# A nanobody at the strand and helix of an Sm-like protein

The starting design is a 120-residue nanobody that lies along a β-strand of its target, a putative snRNP Sm-like protein from Nitrososphaerota, and reaches across to the N-terminal helix. All structures and binding outcomes here are computed estimates, and none has been measured.

Target sequence: MSENFSMLFLKCINKKITLRMNNGKTINGMLVEYDEFMNMTLNDAREESNENFKNLGNTLIRGSSITAIVLPDEN

Starting design: EVQLVESGGGLVQPGGSLTLSCAASGFWTEYFFMAWYRQAPGKKRELVAGVLKDGSLVYMDSVKGRFTISRDNAKNSVYLQMNSLRAEDTAVYYCAADEDRSLAEIEDYWGQGTLVTVSS

The predicted pose of the binder on its target:
Amino acid sequence: MSENFSMLFLKCINKKITLRMNNGKTINGMLVEYDEFMNMTLNDAREESNENFKNLGNTLIRGSSITAIVLPDEN
Amino acid sequence: EVQLVESGGGLVQPGGSLTLSCAASGFWTEYFFMAWYRQAPGKKRELVAGVLKDGSLVYMDSVKGRFTISRDNAKNSVYLQMNSLRAEDTAVYYCAADEDRSLAEIEDYWGQGTLVTVSS
């Protein structure tokens, strides 16, 4: 039985994901919404770089700014 | 016709490294979601890593930092570099291509698989 790509992100709604950004920074937060262009709405988002972090709150991340996505393993 | 051919599997000790290759023919990988899946004995097939049409990468948390997926459009091939291998990584690894045409209907193409055994 095969899984399709769109089910991967659907399974991650309301779960914590981690995004690697084009600028080298990492953002993690709870995935609330996404679209076909990989624009993502995160709740409780936090931006991390080296020894610093910045709370972003609830924010929209543009898909074009994402280099890599780390998904939580399935239950 | 569409074909995906995996290679690079083998027996390796824990902590070792392997590179898996997937050569595609019959379609251009840059227009598909390309991914590596694996299936261990008695387990469900699971996603390991993928590369989206726009080049963005996807990793499952269990392999993040150890595995790297890449795509070479000139060779129409996808690679999985596996480092710091563990016994839990033992599985048959499959290359897959997915053209997401609709939420209700997905056409999947799969290779035959290549076995990776991590054992001392």

Numbering is sequential along each chain and follows no antibody scheme. In the binder's CDR2, L57 and Y59 form backbone hydrogen bonds with target T67, I69 and L71, and framework D61 continues the pairing. Binder F33, L47 and L52 cover a hydrophobic patch made of target F5, L8 and M38, while CDR3 meets target S2, N4 and F5. Each step makes one or more replacements in the running best, initially this design.

## The paired strand and the CDR3 loop

The first step is V58→W/I106→T. Binder V58 rests against target I69 and L71, and binder I106 against target N4. In comparison to the running best, the variant shows a large loss of predicted affinity. It cannot be placed reliably on the target. Tryptophan may be too bulky beside the paired strand, though the effects of the two replacements cannot be separated.

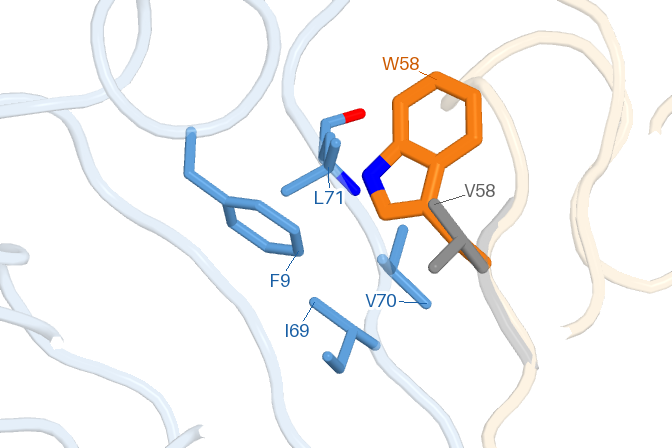
V58→W overlaid on the earlier pose, with the old side chain gray, the new one orange, and target F9, I69, V70 and L71 blue. The close-ups each come from a single predicted structure, whose polar contacts are dashed; a bond that most other predictions lack is treated as absent in the text.

Y59→F removes a hydroxyl from a residue whose backbone pairs with target I69 and L71. The binder bearing it is predicted to stick better than the running best, and F59 is carried forward. The backbone bonds persist, and binder M60 gains contact with target D73. The strand may settle more favorably, but the contacts do not show why the hydroxyl matters.

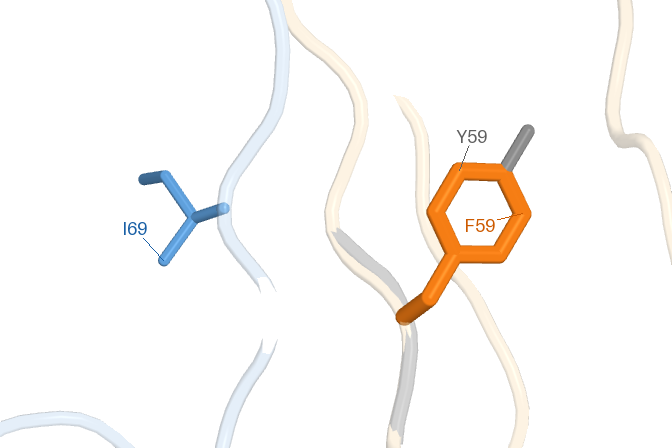
Y59→F beside target I69.

L57→I/R101→Y/I106→Q alters both strand and loop. Binder L57 pairs with target T67 and I69 and leans on A68. In the running best, R101 hydrogen-bonds to the backbone of target E36 and lies against E36 and M38, while binder I106 has no stable partner. After these replacements, predicted affinity is much lower. I57 keeps the strand contacts and Q106 remains free, but Y101 lies against target F5 and S6 instead. Losing the arginine's contacts probably contributes.

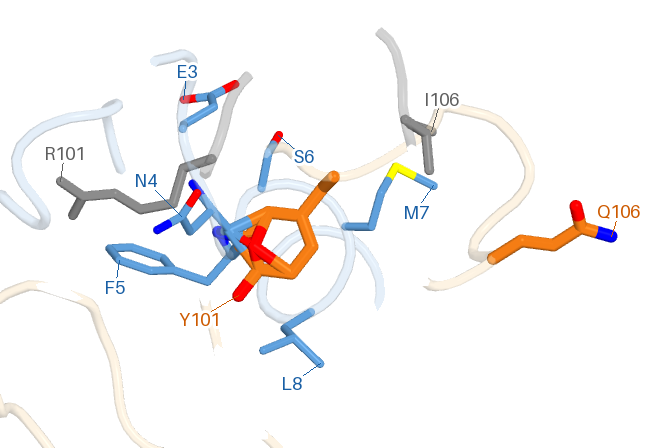
R101→Y/I106→Q near target E3 through L8, with the old binder overlaid on the new pose.

V58→Y/D98→A/R101→N replaces the valine on target I69 and L71, an aspartate bonded to the backbone of target F5, and the arginine at target E36 and M38. Against the running best, this binder shows a large loss of computed affinity. No dependable pose emerges. Crowding at position 58 and lost hydrogen bonds are both plausible causes.

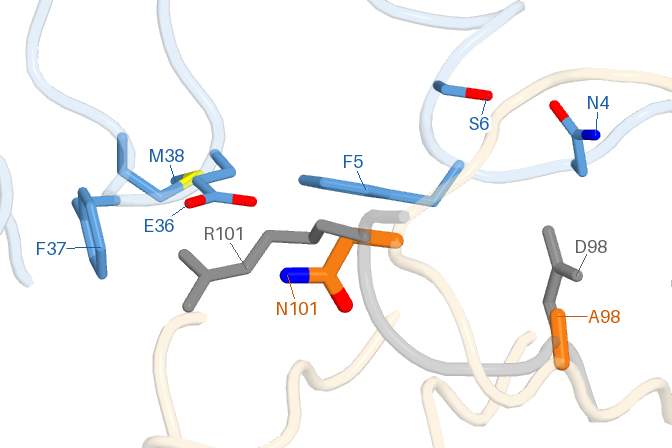
D98→A/R101→N overlaid on the earlier pose, near target N4, F5, E36 and M38.

L52→T/L57→T/R101→Q puts small or neutral polar side chains where L52 covers target F5 and M38, L57 meets target A68, and R101 reaches target E36 and M38. This binder is expected to stick less well than the running best. T52 keeps its partners, T57 retains the backbone pairing but loses target A68, and Q101 moves to target F5. Either of the latter changes could account for the decline.

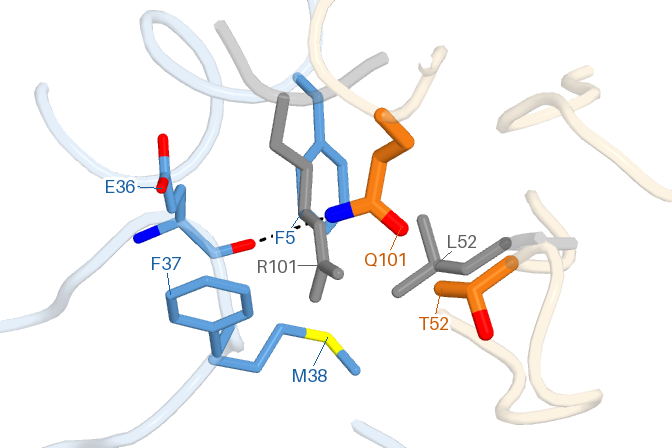
L52→T/R101→Q with target F5, E36, F37 and M38.

L57→T alone changes the strand residue lying over target A68. After this replacement, modelled affinity is much lower, and the binder has no well-defined placement. Threonine generally suits β-strands, so the likely loss is leucine's longer nonpolar reach. The contacts do not explain why the preceding combination, which also contains T57, suffers less.

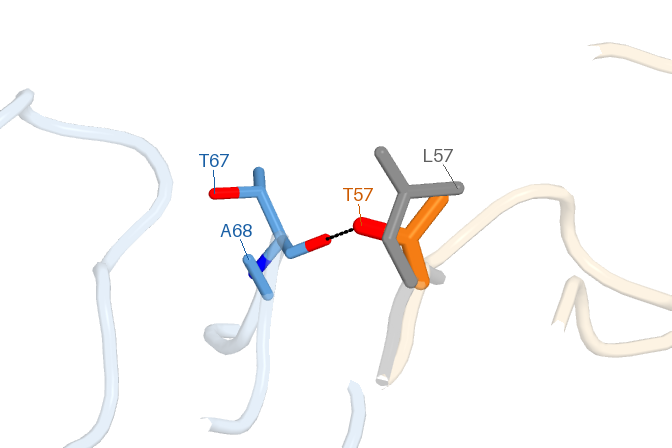
L57→T beside target T67 and A68.

R101→Y by itself exchanges the arginine at target E36 and M38 for an aromatic residue. Compared with the running best, the binder shows a loss of predicted affinity. Tyrosine only grazes those residues, and the backbone hydrogen bond is gone. A rigid ring apparently cannot stand in for a flexible chain tipped with hydrogen-bond donors.

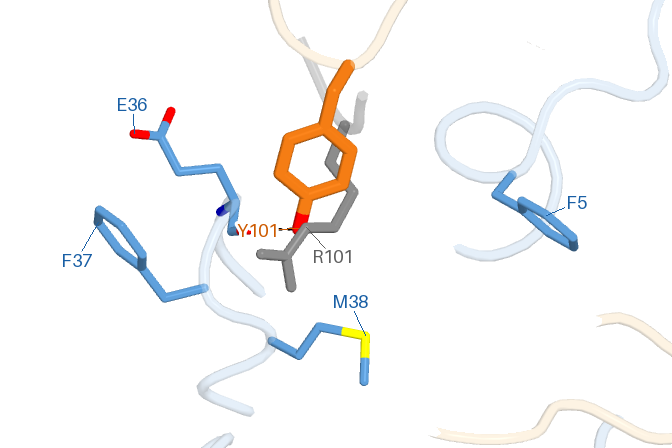
R101→Y with target F5, E36, F37 and M38.

I106→F enlarges a CDR3 residue that has no lasting contact with the target. The binder bearing it is predicted to stick about as well as the running best, which stays unchanged. Phenylalanine finds no stable partner either, suggesting that extra hydrophobic surface is of little use where it does not meet the target.

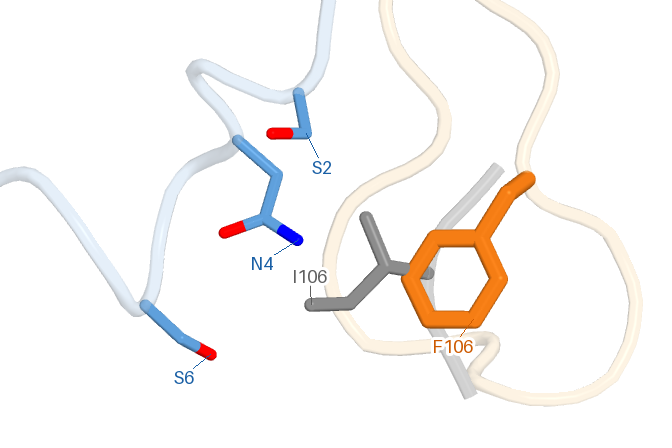
I106→F near target S2, N4 and S6.

R101→E reverses the charge of the residue lying against target E36 and M38. After the replacement, computed affinity is lower. The glutamate touches target S6 instead. Repulsion from target E36 may play a part, but neutral tyrosine also loses ground, so the shared cause is more likely the missing hydrogen bond and packing of arginine.

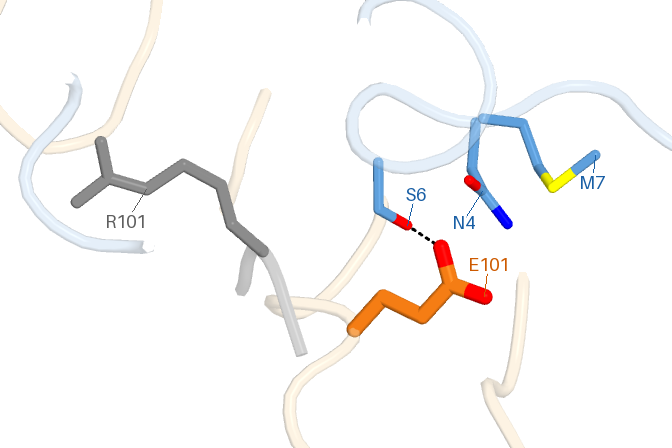
R101→E near target N4, S6 and M7, with the old binder overlaid on the new pose.

V58→A trims the side chain seated on target I69 and L71. In comparison to the running best, this binder shows a large loss of predicted affinity. Its position on the target becomes uncertain. Alanine probably leaves a gap among the hydrophobic side chains, which would mean that backbone pairing needs their support.

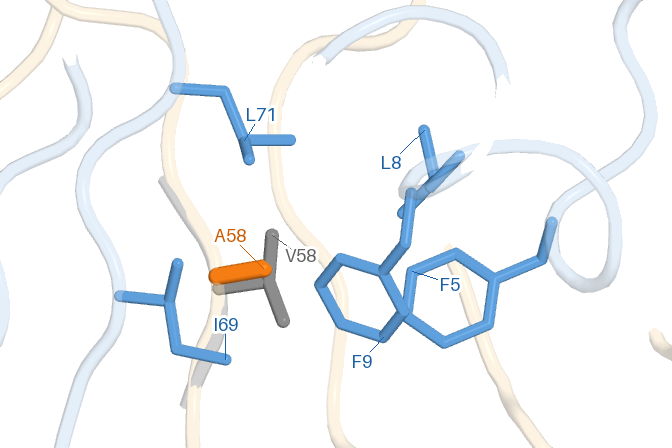
V58→A with target F5, L8, F9, I69 and L71.

S56→T adds a methyl group to a serine that hydrogen-bonds to the backbone of target I66. The resulting binder is expected to stick better than the running best, and T56 is kept alongside F59. Threonine nestles against target T67 and I69 in place of that bond, while binder M60 loses contact with target D73. Added packing and threonine's preference for strands may outweigh these losses.

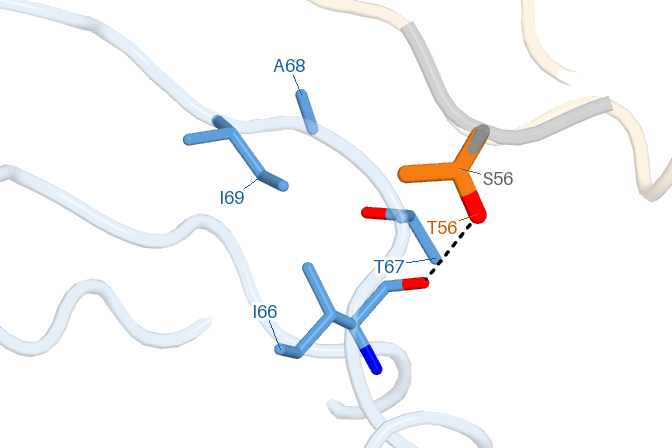
S56→T beside target I66, T67, A68 and I69.

## The target's N-terminus and the loops around it

D98→H changes a CDR3 aspartate that now only brushes target S2, N4 and F5. After the replacement, predicted affinity is about the same, and the running best retains D98. Histidine makes only glancing contact with target E3 and F5, although binder W110 picks up target M1. Neither side chain seems engaged enough to matter in this setting.

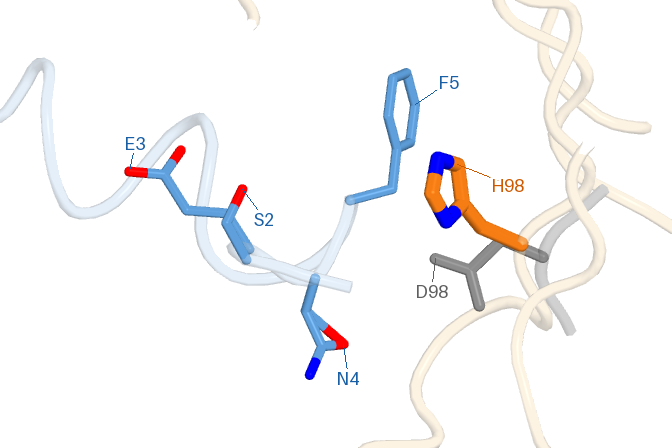
D98→H near target S2, E3, N4 and F5.

F33→D/D98→H combines that replacement with one in CDR1, where F33 now touches target F5 only lightly. Relative to the running best, the binder shows a gain in predicted affinity, and both replacements are carried forward. D33 sits against target F5 and H98 against target N4, while binder L47 and V58 also gain contact with F5. Since H98 alone makes little difference, D33 appears responsible, by itself or in concert with the histidine. Removing the binder's bulky ring may let the target's ring settle deeper.

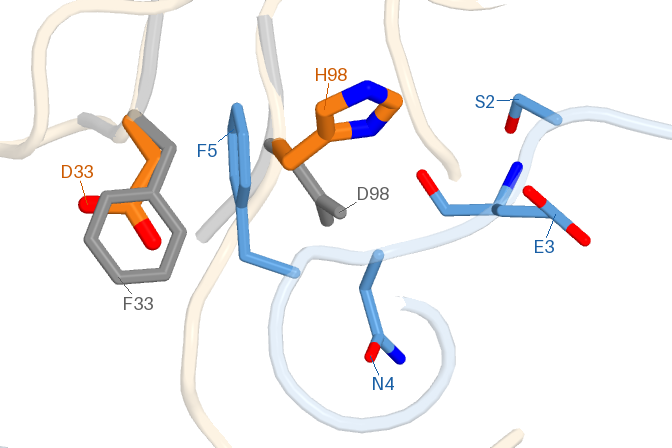
F33→D/D98→H with target S2, E3, N4 and F5.

L52→V/G55→R/E99→L involves the leucine on target F5 and M38, a glycine that skims target T67, and a glutamate with no stable contact. The binder bearing all three is predicted to stick better than the running best, and takes its place. V52 keeps both partners and, like binder K53, gains target M1. R55 hydrogen-bonds to the backbone of target I66, while L99 scarcely reaches target S2 and E3. The new bond and the enclosure of M1 are plausible contributors, but no single replacement can be credited.

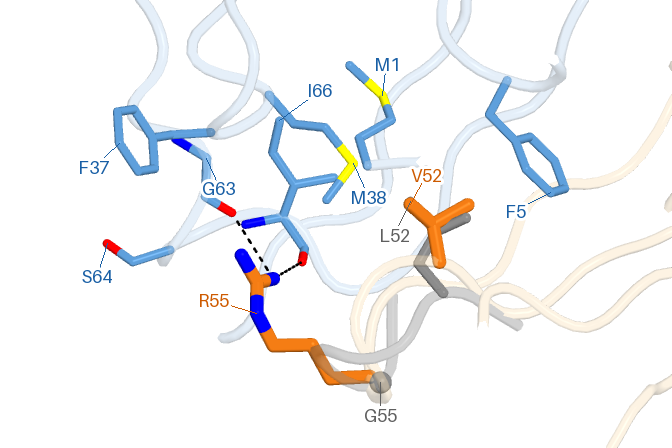
L52→V/G55→R with target M1, F5, M38, S64 and I66.

K53→T/T56→D/H98→D changes three contacting residues. In the running best, K53 lies against target M1 and M38, and T56 against target M38 and I69. Binder H98 touches target F5 and N4, hydrogen-bonding to the latter. After these replacements, modelled affinity is much lower, and no reliable pose is found. A carboxylate at position 56 may be costly beside nonpolar side chains, and the shorter residues at 53 and 98 may also give up contacts.

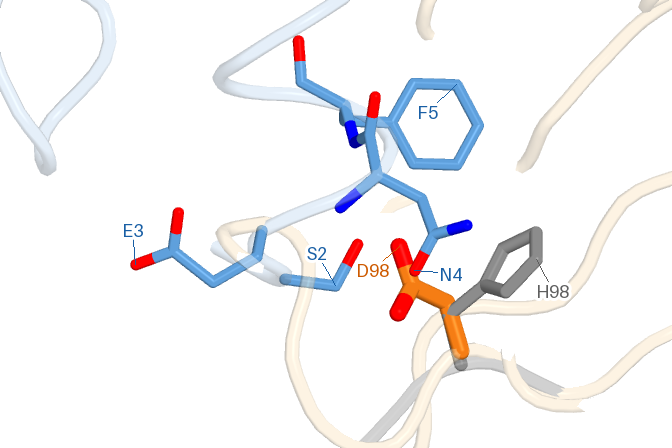
H98→D overlaid on the earlier pose, near target S2, E3, N4 and F5.

D33→N/V52→I/D108→G acts around the target's first residues. Binder D33 now touches target M1, S2 and F5 and hydrogen-bonds to both backbone and side chain of S2. Binder V52 covers target M1, F5 and M38, and binder D108 bonds to target N4. Compared with the running best, the variant shows a large loss of predicted affinity. The pose shifts, with N33 keeping only target F5, I52 trading target M1 for F9, and G108 making no lasting contact. Binder L47 gains target L8, but K53 loses target M1, V58 loses target F5, and H98 loses its bond to target N4. These contacts seem to depend on one another, though which replacement unsettles them is unresolved.

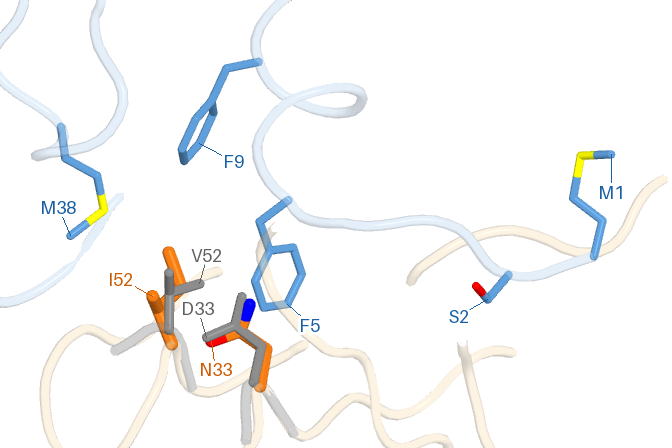
D33→N/V52→I with target M1, S2, F5, F9 and M38.

## The interface as a whole

The best design overall carries F33→D/L52→V/G55→R/S56→T/Y59→F/D98→H/E99→L. Its predicted binding is far better than that of the starting design, and its interface is modelled with confidence.

Final design: EVQLVESGGGLVQPGGSLTLSCAASGFWTEYFDMAWYRQAPGKKRELVAGVVKDRTLVFMDSVKGRFTISRDNAKNSVYLQMNSLRAEDTAVYYCAAHLDRSLAEIEDYWGQGTLVTVSS

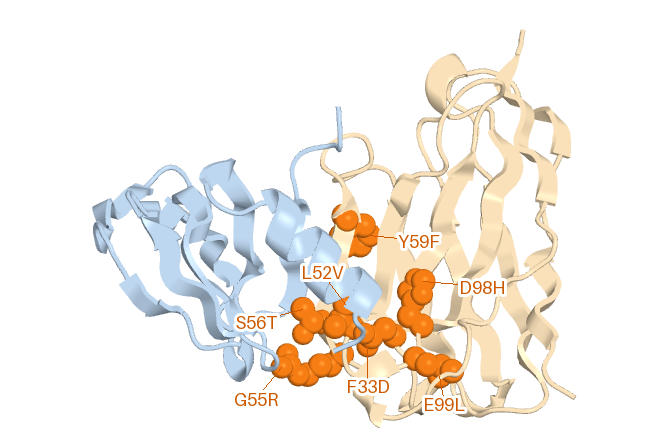
The final complex, with the target pale blue, the binder pale orange, and side chains that differ from the start as orange spheres.

The predictions favor a binder that pairs its backbone with target T67, I69 and L71 through positions 57, 59 and 61, and supports that pairing with well-fitted side chains. Single replacements give the clearest evidence, favoring threonine over serine at 56, leucine over threonine at 57, valine over alanine at 58, and phenylalanine over tyrosine at 59. Arginine is preferred at 101, although its contacts with target E36 and M38 do not feature in the final interface.

Around target F5, the predictions favor aliphatic side chains at binder positions 47, 52 and 58, bordered by hydrogen-bonding ones: D33 for target S2, and H98 and D108 for target N4. Binder R55 adds a bond to the backbone of target I66. Most of these preferences rest on combined replacements and are less certain individually.

The predictions disfavor trimming the nonpolar side chains at 57 and 58 or replacing R101. More tentatively, they count against large aromatics at 58, a negative charge at 56, and removal of the polar partners of target S2 and N4. Added bulk at 106, where nothing steadily meets the target, brings no predicted gain.